# Antibody Fv contacts with a Nostocales MerR family transcriptional regulator

Target sequence: MYKPNEFAKKLNITVKTLQRWDKCGKLPAKRTLSNYRYYTDEDLRIAKGLKPVEVKRKILVYCHLNRN

Starting Fv, numbered sequentially along each chain: VH: QVQLQQPGADLVRPGVSVKLSCKASGYTSIFNDMNWVKQRPGQGLEWIGMIFPLNDITRLSQKFKDKATLTVDKSSSTAYMQLSSPTSEDSAVYYCAREDKDYMSLDYWGQGTLVTVSA VL: DIVLTQSPASLTVSLGQRATISCRASKSLLWDGDNDLEWYQQKPGQPPKLLIYRASNLESGIPARFSGSGSRTDFTLTINPVEADDVATYYCQQTYSAVRTFGGGTKLEIK

All structures and changes in binding described here were predicted by computation, and none was measured.

## CDR-H2 and CDR-L1

The first mutant combined VH I57->K and VL D32->S. The isoleucine had grazed target G25, while the aspartate lay against target K16 and hydrogen-bonded to it through its own backbone. The pair scored above the starting design and became the template. VH K57 found no steady partner, VL S32 kept the backbone bond, and VL D34 added a salt bridge to target R20. That bridge may have helped, but neither mutation could be credited alone.

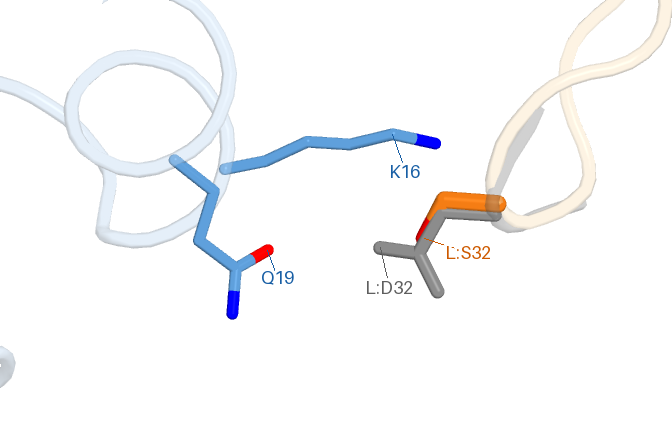
VL D32->S near target K16 and Q19, with the old side chain gray, the new one orange and target residues blue. These views use one predicted model apiece and draw its polar contacts as dashes; the text goes by what most predictions agree on, which may be fewer bonds.

VH F52->L and VH L54->A changed residues that both rested on target K26, the leucine also reaching I46 and A47. This mutant scored far below the template and had no reliable pose. Shrinking both side chains probably removed too much nonpolar surface.

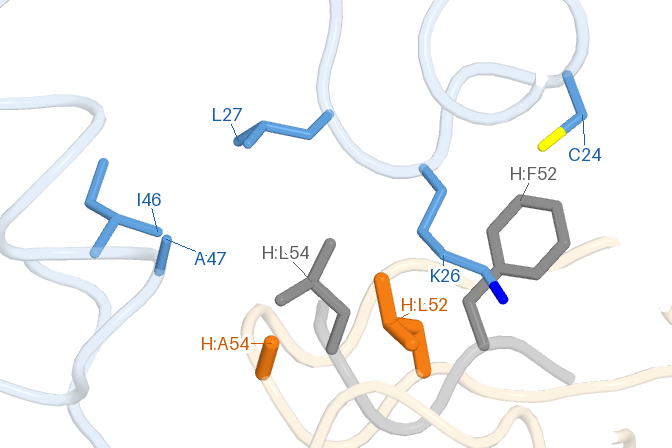
VH L54->A and F52->L near target K26, I46 and A47.

Next, VH L54->I revisited that patch, while VL S32->D restored the acid where serine bonded to target K16. The score was level with the template's. Isoleucine preserved the leucine's contacts, and aspartate added packing and a salt bridge with target K16, to no net benefit.

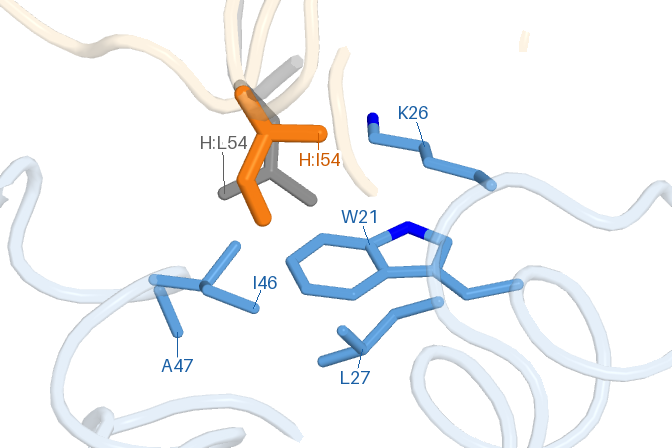
VH L54->I near target K26, I46 and A47.

VL S32->D, beside target K16, was then paired with VH K57->V, at a lysine with no lasting contact. The result fell below the template. The aspartate again formed its bridge, and valine found no steady partner. Comparison with the previous mutant cast suspicion on losing the lysine, though the contacts offered no explanation.

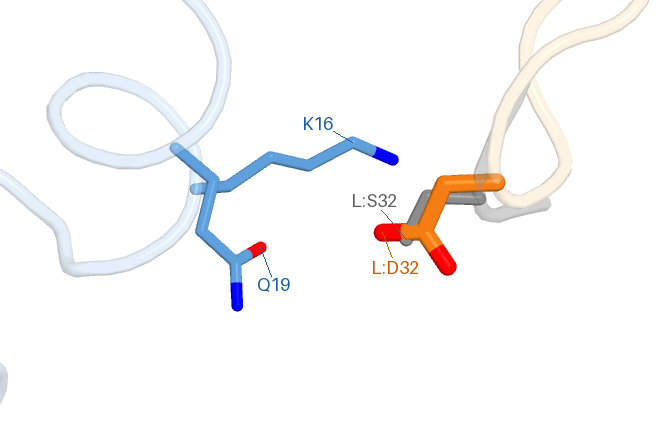
VL S32->D near target K16 and Q19.

## CDR-H3 and its neighbouring loops

VH D102->R replaced a hydrogen-bond partner of target T17, and VL D34->L replaced the acid bridging target K16 and R20. Together they scored far below the template, leaving no dependable pose. Removing two acids and adding a positive charge probably suited this basic helix poorly.

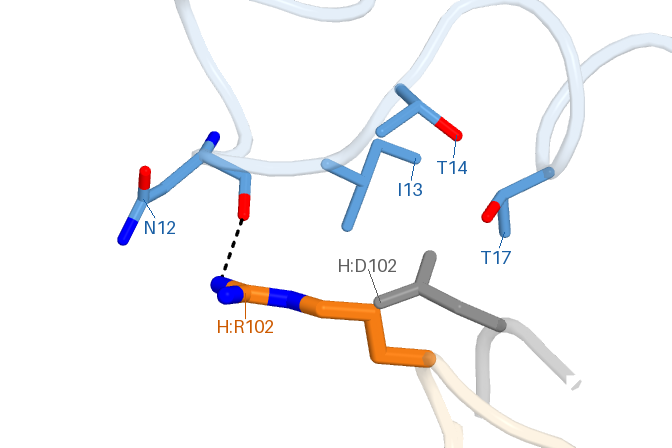
VH D102->R near target I13, T14 and T17.

VH F52->Y and VH L54->F enlarged the residues covering target K26 and, for the leucine, I46 and A47. This pair scored about even with the template. Tyrosine stayed on target K26, phenylalanine traded A47 for W21, and VH I30 reached target K48. The patch apparently accommodated both rings without rewarding them.

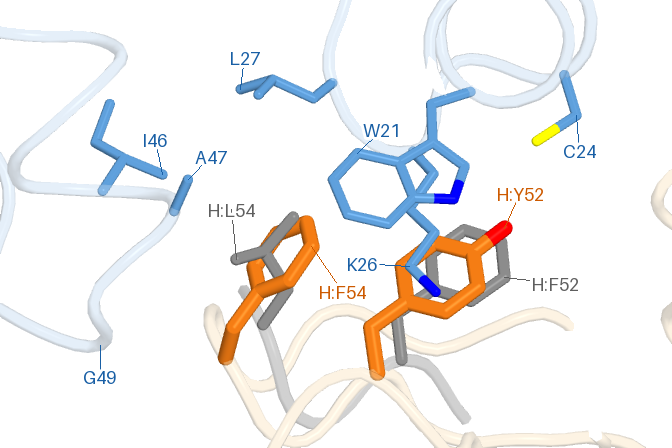
VH L54->F and F52->Y near target W21, K26, I46 and A47.

VH N55->E and VL S32->E put glutamates where asparagine had bonded to the backbone of target K26 and serine to K16. The mutant landed far below the template. VL E32 kept its backbone bond, but VH E55 only brushed the target, and VH F31 lost target L11 and I13. A longer acid was probably a poor substitute for an amide that can donate a hydrogen bond.

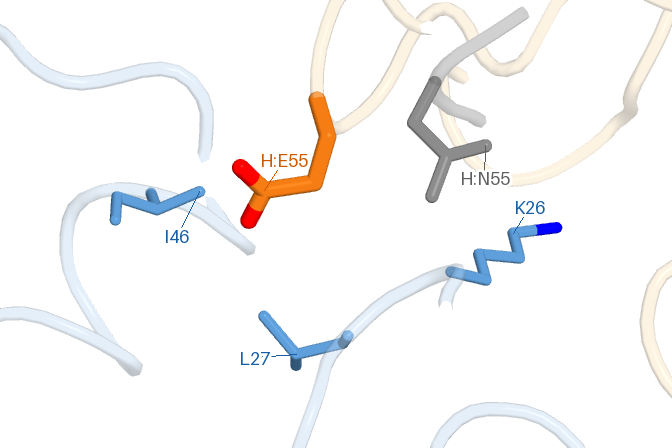
VH N55->E near target K26, L27 and I46.

Tryptophans came next, with VH L54->W at the target K26, I46 and A47 patch and VL Y96->W at a residue whose backbone bonded to target K23. They scored below the template. VL W96 kept that bond, while VH W54 bonded to the backbone of target K26 and lay against L27 and I46. VH F31 lost target I13, suggesting that the added bulk shifted the fit.

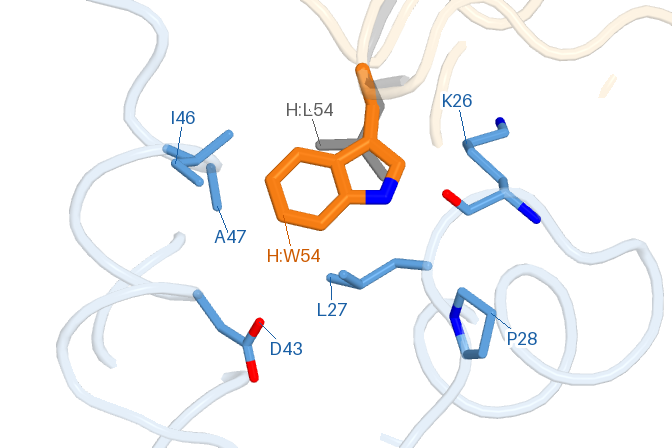
VH L54->W near target K26, L27 and I46, with the old binder overlaid on the new pose.

## CDR-H1 and the acidic contacts

VH F31->V accompanied VH K101->N. The phenylalanine had covered target L11, I13, W21 and A47, whereas the lysine had only skimmed N12, I13, T17 and W21. The score dropped below the template's. Valine no longer reached target L11 or I13, and although VH N101 made a backbone bond to target R20, VL D34 and D36 lost their bridges to that arginine. Either the reduced packing or the lost bridges could have been responsible.

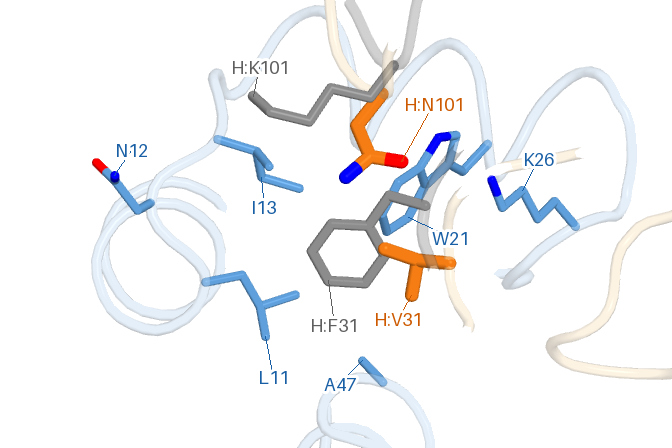
VH F31->V and K101->N near target L11, I13, W21 and A47.

VL S32->D and VL D34->E altered the serine bonded to target K16 and the acid bridging K16 and R20. The mutant scored on a par with the template. Glutamate retained both bridges and VL D32 added its own to target K16, so charge at VL 34 seemed more important than exact length.

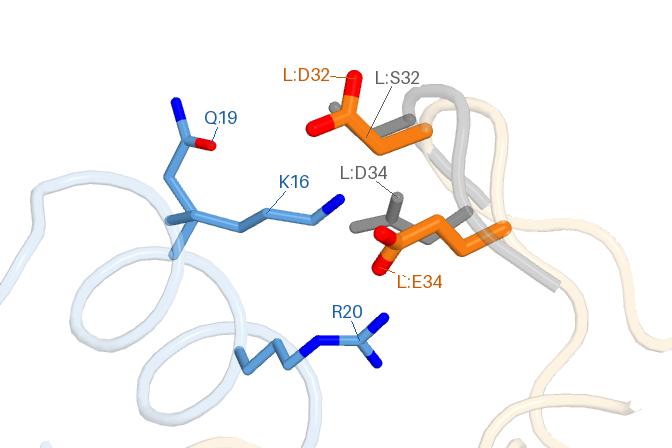
VL D34->E and S32->D near target K16, Q19 and R20.

VH I30->T changed a residue lightly touching target I46, A47 and G49, and VH D102->Q changed the partner of target T17. This combination came in below the template. Threonine only grazed target A47, glutamine lay against target N66 without the T17 bond, and VH F31 lost target I13. Weaker anchoring near the start of the helix was a plausible cause.

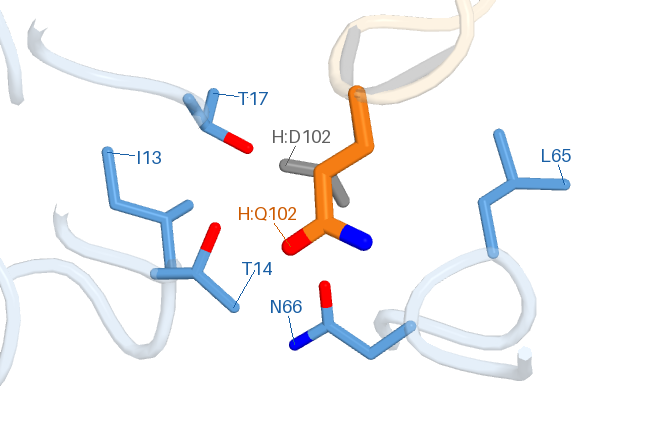
VH D102->Q near target T17 and N66, with the old binder overlaid on the new pose.

VH F31->Y added a hydroxyl to the ring over target L11, I13, W21 and A47, while VH D33->A removed an acid salt-bridged to target K26. The mutant scored above the template and replaced it. Tyrosine bonded to the backbone of target L11 while still covering I13 and W21. Alanine made little contact, and VH K101 gained a backbone bond to target W21. The hydroxyl may have anchored the ring, or alanine may have eased crowding, but their effects were not separated.

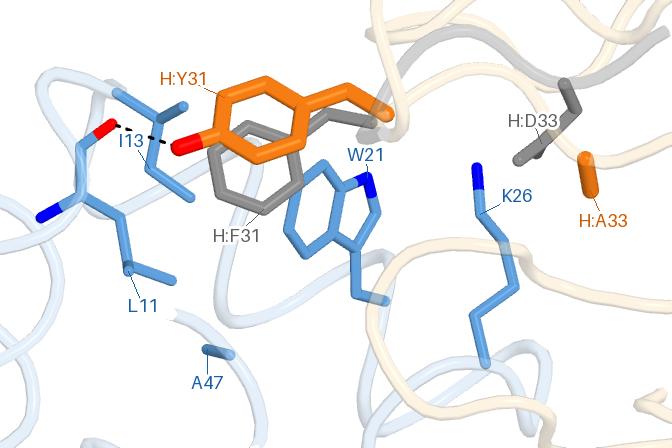
VH F31->Y and D33->A near target L11, I13, W21 and K26.

## Around target W21 to K26

On this template, VH F52->Y modified a ring lying against target W21 and K26, and VH D102->P replaced a residue bonded to T17 and R20. The pair scored far below the template, with no trustworthy pose. Tyrosine had been tolerated earlier, making proline the likelier cause, since it constrains the loop and lacks a hydrogen-bonding side chain.

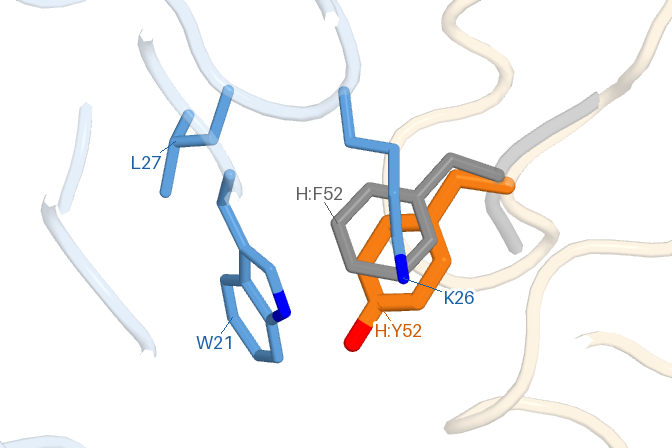
VH F52->Y near target W21, K26 and L27, with the mutant overlaid on the template's pose.

VH N55->S and VH K57->Y changed the asparagine bonded to the backbone of target K26 and the lysine skimming G25, K26 and P28. The outcome was far below the template. Serine kept the bond, and tyrosine covered target G25 and K26 and bonded to the backbone of C24. VH K101 lost its bond to target W21, but the contacts did not explain so large a decline.

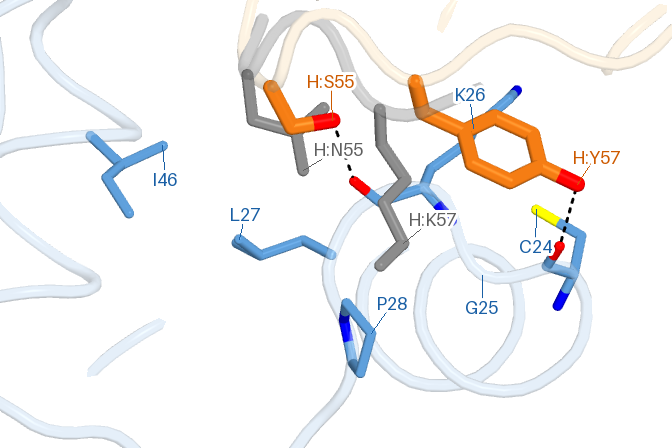
VH K57->Y and N55->S near target C24, G25, K26 and P28.

VH Y31->T and VL Y96->L replaced tyrosines, the first contacting target L11, I13 and W21, the second bonded through its backbone to K23. This mutant scored below the template. Threonine kept target W21 and made a backbone bond to K26 but lost L11 and I13, while leucine only brushed target K23. As with valine, a short side chain at VH 31 appeared unable to span the patch.

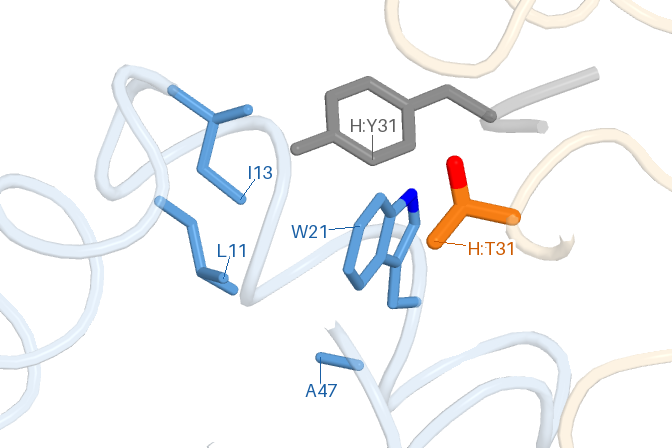
VH Y31->T near target L11, I13 and W21.

VH F52->L and VL Y96->I exchanged the ring on target W21 and K26 and the tyrosine bonded to K23 for aliphatic residues. They scored far below the template and yielded no convincing pose. Both mutants carrying VH L52 had lost their pose, suggesting a need for an aromatic there, although each included another mutation.

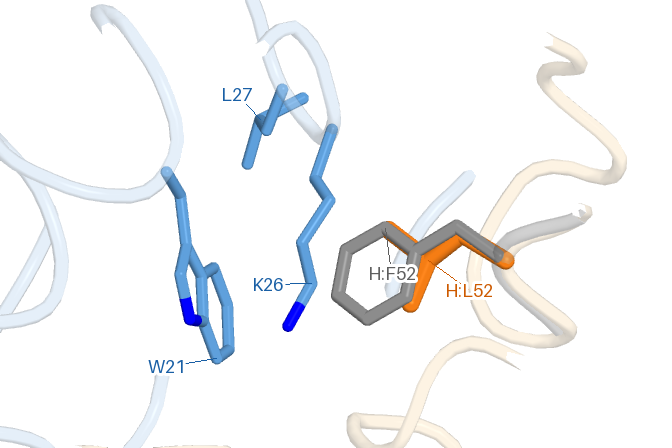
VH F52->L near target W21, K26 and L27, with the mutant overlaid on the template's pose.

## The whole interface

The best design carried VH F31->Y, D33->A and I57->K with VL D32->S. It scored far above the starting Fv, and its predicted interface was moderately confident.

Final sequence: VH: QVQLQQPGADLVRPGVSVKLSCKASGYTSIYNAMNWVKQRPGQGLEWIGMIFPLNDKTRLSQKFKDKATLTVDKSSSTAYMQLSSPTSEDSAVYYCAREDKDYMSLDYWGQGTLVTVSA VL: DIVLTQSPASLTVSLGQRATISCRASKSLLWSGDNDLEWYQQKPGQPPKLLIYRASNLESGIPARFSGSGSRTDFTLTINPVEADDVATYYCQQTYSAVRTFGGGTKLEIK

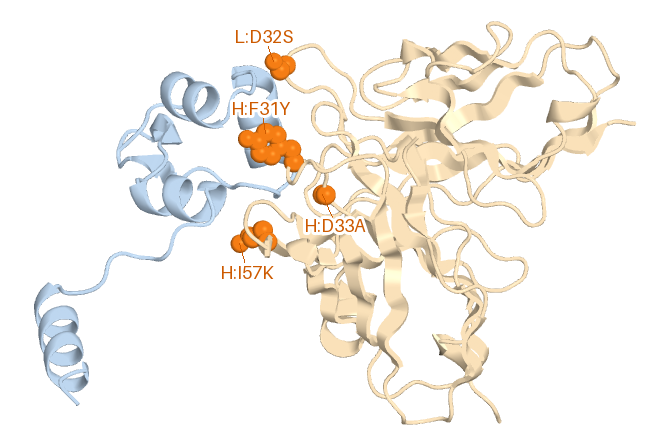
The final complex, with the target pale blue, the binder pale orange and side chains differing from the start as orange spheres.

The predictions favored an aromatic at VH 31 spanning target I13 and W21, with tyrosine also bonding to the backbone of L11. Around target K26 they favored an aromatic at VH 52, a medium-sized hydrophobe or phenylalanine at VH 54, and asparagine at VH 55. VH E99 bridged target K26 in the final model, where VH 33 was alanine.

Along the basic helix, they favored an acid at VL 34 facing target K16 and R20, and aspartate at VH 102 for T17. VL W31 and D36 and VH M104 also engaged this helix but were never varied. VH K57 and VL Y96 appeared worth keeping, whereas another acid at VL 32 brought no evident gain.

Every mutation was tested in a pair, so these preferences remain inferences. The predictions argued against shrinking VH 31 or 52, putting alanine or tryptophan at VH 54, replacing VH D102, or removing the charge at VL 34.